Researcher: How does the starting design sit on its target, a LysM domain-containing protein from Planctomycetota?

Target: MATIQEPARKAPWPPTPTTDQQPVPYKVGQKDGETFVSIAKDHGLDAKELIRFNFGTLKSAEINWYLVNYVQCPRPPRGQKYVHFRGAKYDPANKSGMIFLPTGAPQPQGNRFGNKVAELYNNLSESEKYPGGLCYQIAYNRVKAAAIEVGVALPSLSSRTSFGRLWGSFINTKTNTWFRLPAKYRGKGAAGAMAYAKLGTLVEQNGIWAGHLKPGAVIQTWSTKSNYELVRENKRPRGIGHSFIFLRYSLSGSTIDGMHIADQGYQGRRVLARGSWGYWVGANLTKGG

Starting minibinder: MSRAVKAMKIMLEASKKNGADPEAVKALEKAIEKAAKNPEAVEEAIKHVEERKQFSLEQVVVYLLVKLEGLTEEKAEEVLEKL

Predicted complex (target, then binder):
């Protein structure tokens, strides 16, 4: 029979941010047999540290109390020693049906490519993190550096290839050759190029703001949806797009309100608000081995 | 020299290496020279971009091309497209 003991002092929910870590919601109970151990392993975290980050305790009876009362997992039946994530009542307003991952944590091991992009970025000096220059070239160079390390054959930014034309499309909006590409990828810039090369999985705007981006994802934006539509149809937009790397989400309370990004920078670390661009598309990197 | 001016100089060098349109390169170069001599205009550009919530170095450059080189917004954006 599982022991459930109310803590004398309750942990904050969500966990209190630190200077280097922000809590990012992770919906639980989506995989059979999912546990703190499996989640920690998938994200390159220590399981005890993940538990401590969420609940501030390693006492199993108190962990069970938080699982029932914060995460809203079902109370265990007789004979079950531990509270399980399966059946947790998901409610983002009450911050239930979820635990929190610290920002900056590596992605699950199945996403080596994206994890490497974020890892290499986090290890850069200040000047290398905010190098200046053209946004789409900086994003490409960061993806290329990771691709070399994980053994992915990344296409070049040649203007004579579909990949290069897709990647640079917000800058170079006129050629006849890329109109032959499936509409699925046109106007999606760096994200479209990665998906076209089968090195990324598209995440559309609703998925982005539902929290589906993973560290190292490539993002393309336009100021408005109509600018995206103009570029998709090989017409000049009325504003400039932006290409960059997703690092992690930013939260206000329990709500995703923005993201931390890596771009060319001009004032150091960049945080973009959810409403800062009118059209968003990303690609979670794949095939990292 | 401000971070923004340094970042724009790197943009200029990348554009030259890539064989960008010579007129766009020249326009950027002139804007950078004037921005280096006018840190208040650079600060104003950053504030303007942040108030519009369209945060990118390219948007700062568009503002400076309009403010310091007298381009229309459309023409300044064309410069960025040709870099």
């Amino acid at each position: 029979m599982a022991t459930i003991q109310e803590p004398a002092r309750k942990a904050p929910w969500p966990p209190t941010p630190t200077t280097d870590q922000q809590p990012v919601p992770y919906k639980v109970g989506q995989k059979d047999g999912e546990t703190f151990v499996s989640i920690a392993k998938d994200h390159g975290l220590d399981a005890k540290e993940l538990i401590r980050f969420n609940f501030g305790t390693l006492k199993s009876a108190e962990i069970n109390w938080y699982l029932v009362n914060y995460v809203q997992c079902p109370r265990p039946p007789r004979g079950q020693k531990y509270v399980h994530f399966r059946g947790a009542k998901y409610d983002p307003a009450n911050k239930s049906g979820m635990i929190f991952l610290p920002t900056g944590a590596p992605q699950p091991q199945g996403n080596r490519f994206g994890n490497k992009v974020a890892e290499l970025y986090n290890n850069l000096s200040e000047s290398e993190k905010y190098p200046g220059g053209l946004c789409y070239q900086i994003a490409y160079n960061r993806v290329k550096a990771a691709a070399i390390e994980v053994g992915v054959a990344l296409p070049s930014l040649s203007s004579r290839t579909s990949f290069g034309r897709l990647w640079g499309s917000f800058i170079n909006t006129k050629t006849n050759t890329w109109f032959r590409l499936p509409a699925k990828y046109r106007g999606k810039g760096a994200a479209g190029a990665m998906a076209y090369a089968k090195l990324g999985t598209l995440v559309e705007q609703n998925g982005i703001w539902a929290g589906h981006l993973k560290p190292g994802a490539v993002i393309q934006t336009w100021s408005t949806k109509s600018n995206y539509e103009l570029v998709r149809e090989n017409k000049r937009p009325r504003g400039i797009g932006h290409s960059f790397i997703f690092l992690r989400y930013s939260l206000s309370g329990s709500t995703i309100d923005g993201m931390h990004i890596a771009d060319q920078g001009y004032q150091g670390r960049r945080v973009l608000a959810r409403g800062s661009w009118g059209y968003w598309v990303g690609a979670n990197l794949t095939k990292g081995g | 020299m401000s971070r923004a001016v340094k970042a724009m100089k790197i943009m200029l060098e990348a554009s030259k290496k890539n064989g960008a349109d010579p007129e766009a390169v020249k326009a950027l170069e002139k804007a950078i020279e004037k921005a280096a001599k006018n840190p208040e205009a650079v600060e104003e550009a950053i504030k303007h971009v942040e108030e519009r919530k369209q945060f990118s170095l390219e948007q700062v450059v568009v503002y400076l091309l309009v403010k310091l080189e007298g381009l229309t917004e459309e023409k300044a954006e064309e410069v960025l497209e040709k870099l």

Modeller: Every structure and outcome here is computed rather than measured. Binder positions run from 1 to 83, and all the target residues discussed are numbered above 100. Helix 1 lies along the target loop from P131 to L134, while helices 1, 3 and 4 gather around Y266. The binder loop before helix 4 meets H242, L272 and W277, and helix 5 reaches I240 and R236.

Researcher: What happens with I to E at position 46 and L to P at position 57?

Modeller: I46 in helix 3 touches Y266 and Q267, and L57 in helix 4 touches Q264 and Y266. Predicted binding is much weaker, with no reliable placement. Proline may distort the helix, and glutamate may suit the aromatic surface poorly.

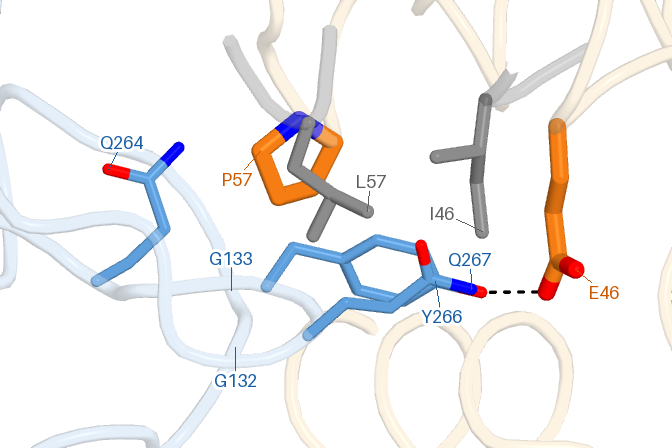
L to P at position 57 and I to E at position 46 near Q264, Y266 and Q267, with old side chains gray, new ones orange and target residues blue. Throughout, dashed lines are the polar contacts of just the one model drawn; the description keeps to bonds found in a majority of the models.

Researcher: And R to K at position 3 with S to G at position 56?

Modeller: R3 in helix 1 rests against Y266 and Q267, and loop residue S56 against H242 and W277. Predicted affinity decreases sharply, and the pose is uncertain. Glycine could loosen the loop, though lysine may share responsibility.

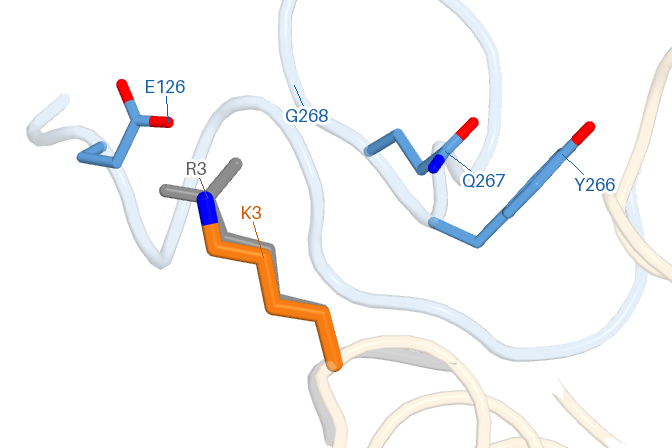
R to K at position 3, near target E126, Y266 and Q267.

Researcher: What about E to L at position 50 and L to A at position 83?

Modeller: E50 in helix 3 grazes Y266 and Q267, while the terminal L83 just reaches L134. The predicted effect is strongly negative, leaving no dependable complex. Such light contacts do not explain the loss.

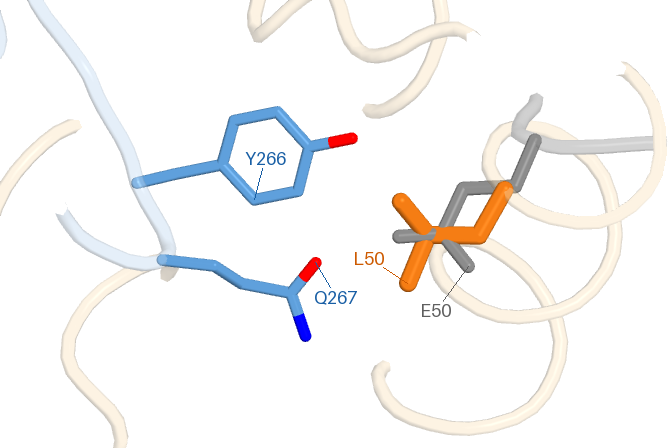
E to L at position 50, beside target Y266 and Q267.

Researcher: Suppose the loop takes F to V at position 55 and S to Y at position 56?

Modeller: F55 leans on L272, and S56 on H242 and W277. This design has far weaker predicted binding and no settled pose. Tyrosine may be too large for the serine's space, but neither swap is isolated.

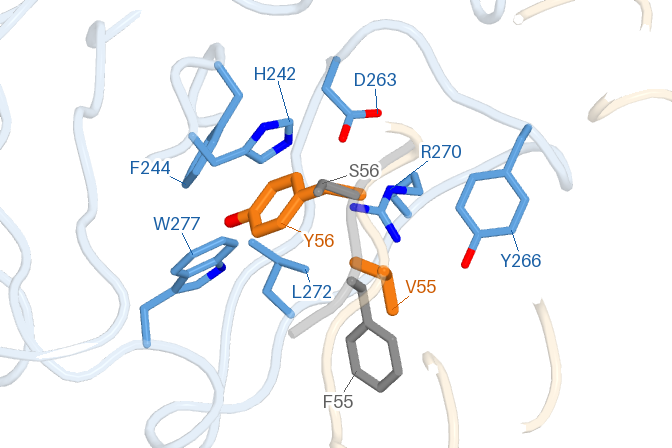
F to V at position 55 and S to Y at position 56, near target H242, L272 and W277.

Researcher: What does I to R at position 10 do alone?

Modeller: I10 in helix 1 contacts P131 and G132. Predicted affinity increases, making this the best design so far. Arginine keeps both contacts and hydrogen-bonds to the P131 backbone, suggesting that a long donor suits this loop's carbonyls. Elsewhere, binder Q54 gains a bond to the S276 backbone and contact with W277, while I46 loses Q267 and L80 loses I240.

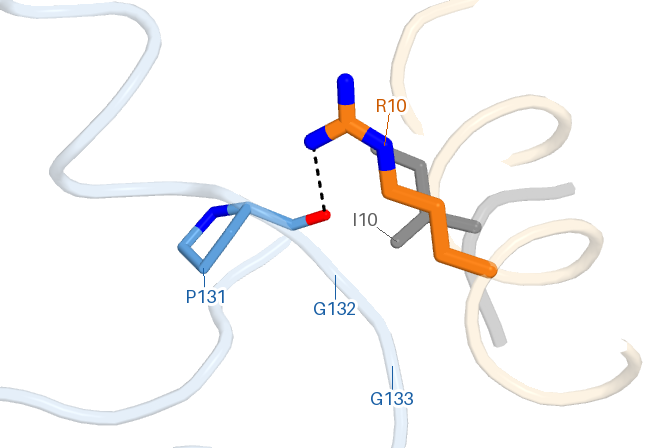
I to R at position 10, beside target P131, G132 and G133.

Researcher: Keeping R10, what about Q to N at position 54 and E to Q at position 58?

Modeller: Loop residue Q54 has those new contacts. E58 in helix 4 sits against C135, hydrogen-bonding to its backbone and to Q264. Predicted binding becomes much weaker, without a trustworthy pose. Asparagine may fall short, and glutamine replaces an acceptor oxygen with a donor group, possibly upsetting those bonds.

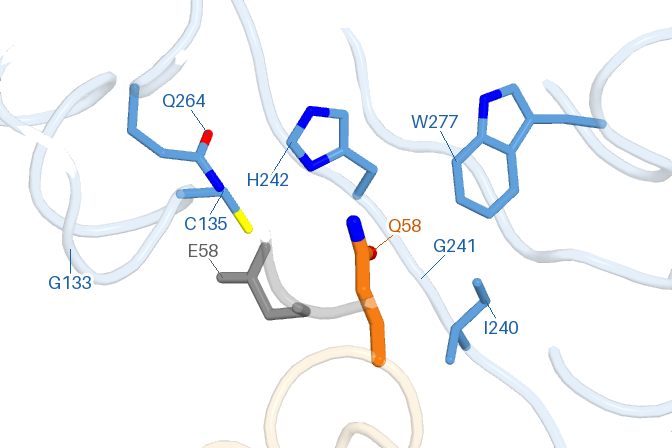
E to Q at position 58, near target C135 and Q264.

Researcher: And R to N at position 3 with F to V at position 55?

Modeller: Here R3 touches Y130, Y266 and Q267, and F55 touches R269 and L272. The predicted effect is positive, so both swaps carry forward. N3 contacts only Y266, while V55 nestles against Y266 and R270 and makes a backbone hydrogen bond to R270. The smaller side chain may let the loop approach more closely, although credit belongs to the pair. It also suggests that tyrosine at 56 was the earlier problem.

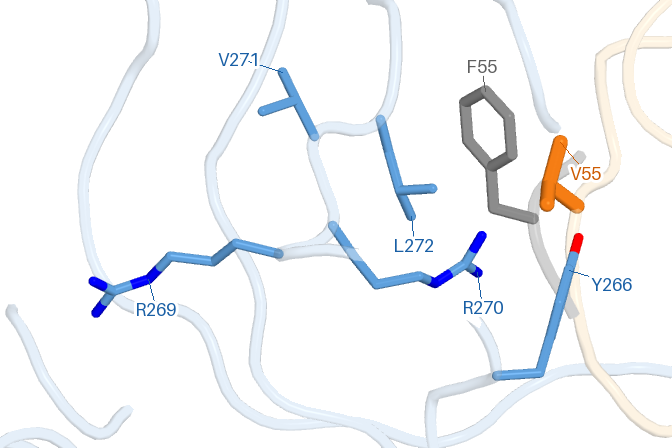
F to V at position 55, among target Y266, R270 and L272.

Researcher: What follows from L to M at position 57 and E to D at position 81?

Modeller: L57 meets Q264 and Y266, and E81 in helix 5 touches I171 and forms a salt bridge with R236. There is a large decrease in predicted affinity. M57 keeps the same partners, but D81 lies against I171, N172 and T173 without the bridge. Binder E74 pairs with R236 instead, while A4 loses Y266 and Q54 loses a bond to the S223 backbone. Aspartate may be too short, or methionine may fit less snugly.

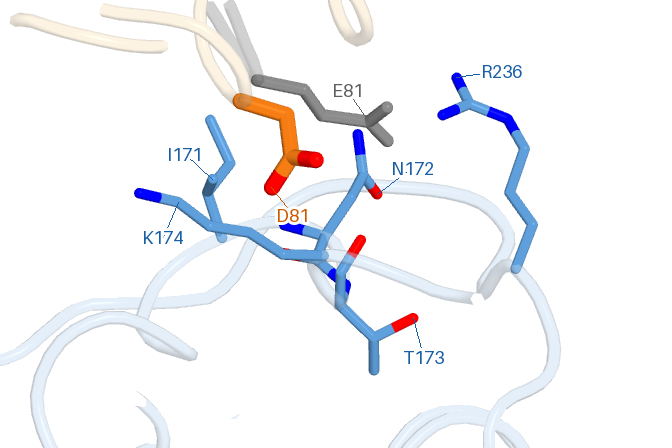
E to D at position 81, near target I171, T173 and R236.

Researcher: How about E to M at position 50 and L to S at position 57?

Modeller: E50 now hydrogen-bonds to Q267, and L57 still meets Q264 and Y266. Predicted binding is far weaker, and no clear pose emerges. Methionine cannot replace that bond, and serine probably leaves Y266 poorly covered.

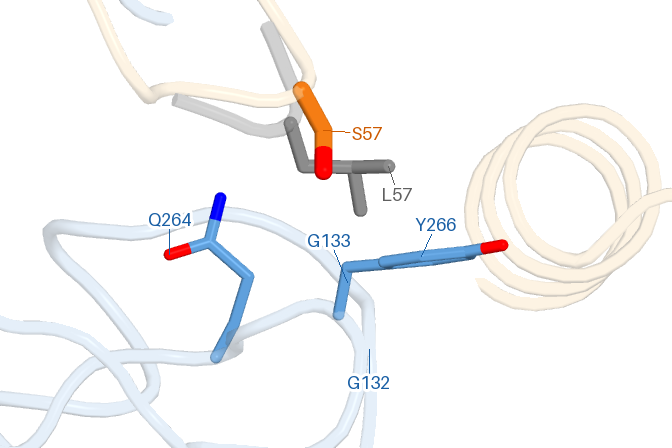
L to S at position 57, beside target Q264 and Y266.

Researcher: And N to T at position 3 with E to I at position 58?

Modeller: N3 touches Y266. E58 bonds to the C135 backbone and Q264, and also contacts F170 and I240. The predicted effect is heavily negative, with the placement unresolved. Isoleucine's side chain cannot hydrogen-bond, making it the likelier cause.

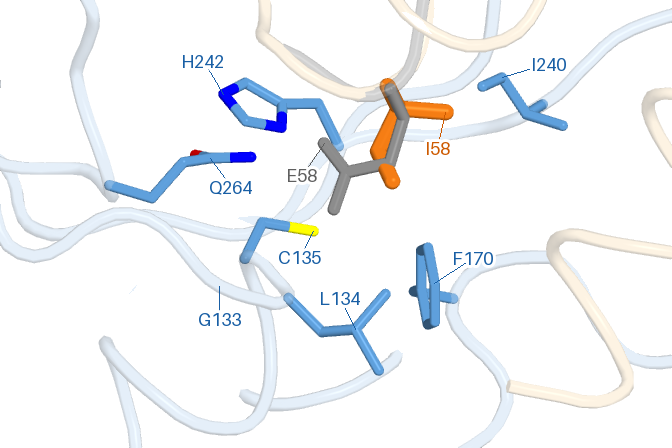
E to I at position 58, near target C135, F170 and Q264.

Researcher: What of R to D at position 10 and Q to H at position 59?

Modeller: R10 lies on P131 and G132, here bonding to the Y130 backbone, and Q59 in helix 4 touches I240. Predicted affinity decreases steeply, and the binder has no convincing position. Aspartate cannot donate to a backbone carbonyl, which may explain it, though histidine could contribute.

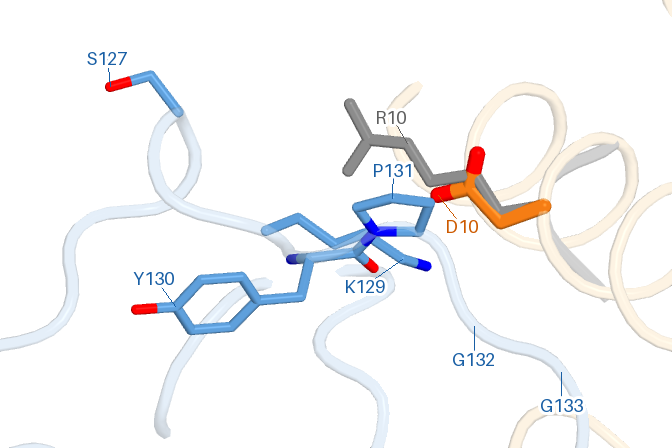
R to D at position 10, beside target Y130, P131 and G132.

Researcher: What about I to Y at position 46 and V to W at position 62?

Modeller: I46 contacts Y266 and Q267, while V62 in helix 4 brushes I240. Predicted binding is much weaker. Y46 retains only Y266, and W62 settles on I240. Binder L57 gains G132, but R10 loses it and E77 loses I240. The larger rings may displace neighbouring contacts.

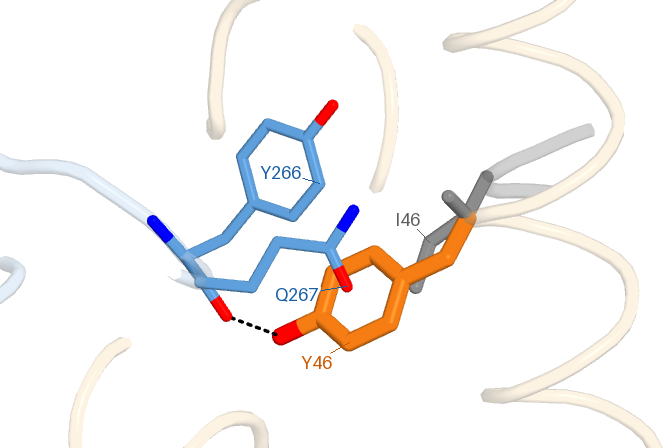
I to Y at position 46, beside target Y266 and Q267.

Researcher: And S to L at position 56 with E to W at position 78?

Modeller: S56 rests on H242, and E78 in helix 5 skims R236. The pair has a large negative predicted effect and gives no reliable pose. Leucine may crowd the loop, while tryptophan removes a negative charge near R236.

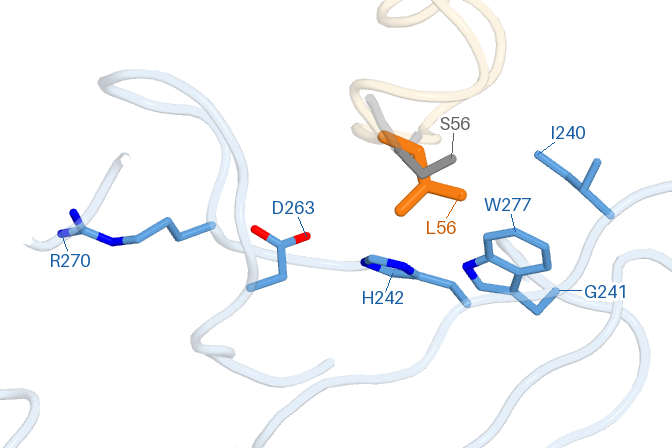
S to L at position 56, near target H242 and W277.

Researcher: What comes of Q to Y at position 59 and K to R at position 82?

Modeller: Q59 touches I240, and K82 in helix 5 has no consistent partner. Predicted affinity is essentially unchanged, so neither swap is kept. Y59 reaches W277 as well as I240, and R82 remains free. An added contact apparently need not help.

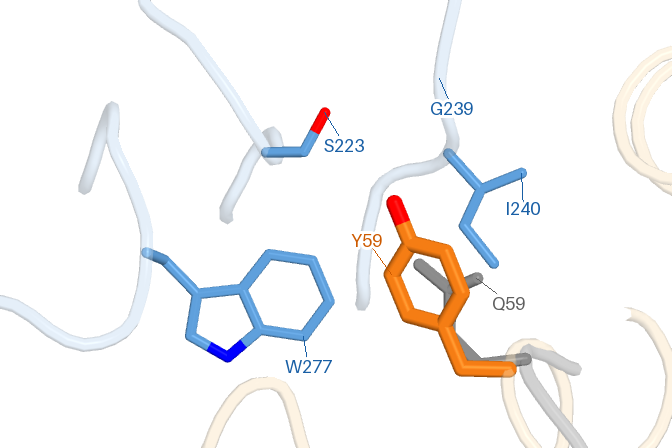
Q to Y at position 59, near target I240 and W277.

Researcher: How about N to R at position 3 and L to I at position 80?

Modeller: N3 contacts Y266, while L80 in helix 5 only grazes L134, I171 and I240. Predicted binding is stronger, and this becomes the best design so far. R3 keeps Y266 and forms a salt bridge with E126, and I80 sits against I240. Charge pairing, closer nonpolar packing or both could be responsible.

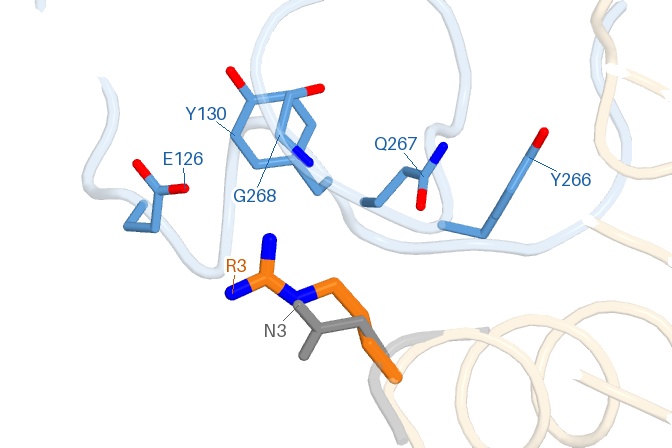
N to R at position 3, near target E126 and Y266.

Researcher: And M to N at position 11 with E to T at position 58?

Modeller: M11 in helix 1 covers G133 and L134, and E58 bonds to the C135 backbone and Q264. Predicted affinity decreases greatly, leaving the pose in doubt. Threonine probably cannot span those partners, and asparagine offers L134 little nonpolar surface.

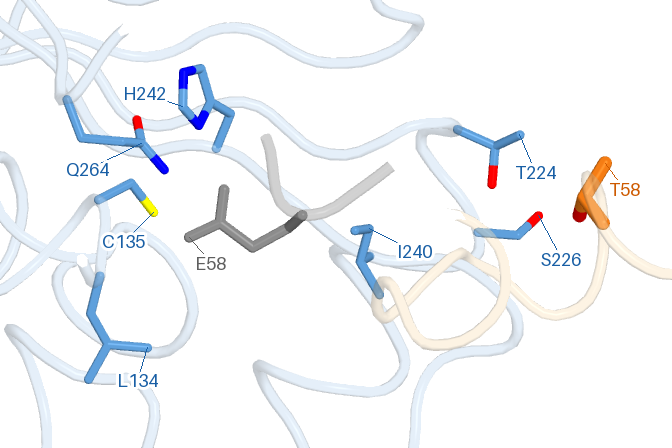
E to T at position 58, near target C135 and Q264.

Researcher: Which design is best overall?

Modeller: It is this one: MSRAVKAMKRMLEASKKNGADPEAVKALEKAIEKAAKNPEAVEEAIKHVEERKQVSLEQVVVYLLVKLEGLTEEKAEEVIEKL

Its predicted binding is much stronger than the start's. It carries I to R at position 10, F to V at position 55 and L to I at position 80, with position 3 back at arginine.

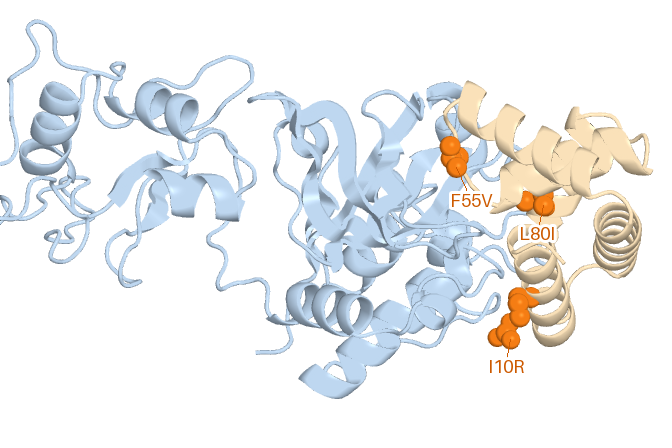
The whole final complex, with the target pale blue, the binder pale orange and side chains that differ from the start as orange spheres.

Researcher: What does this target want from a binder?

Modeller: The predictions favor compact nonpolar side chains around target Y266, supplied by I46, V55, L57 and V60, with M11 on L134 and I80 on I240. They also favor hydrogen bonds to the target's backbone, from glutamate at 58 to C135 and glutamine at 54 to S223 and S276. Arginine suits position 10, the only swap assessed alone, although its backbone bond is absent from the final model, where it rests on G132. Salt bridges join R3 to E126 and E81 to R236, and a small serine at 56 fits against H242.

The predictions disfavor designs that replace S56, L57 or E58, put aspartate at 10 or 81, or add large rings at 46 and 62. Each of those warnings comes from paired swaps, so the blame on any single residue is an inference.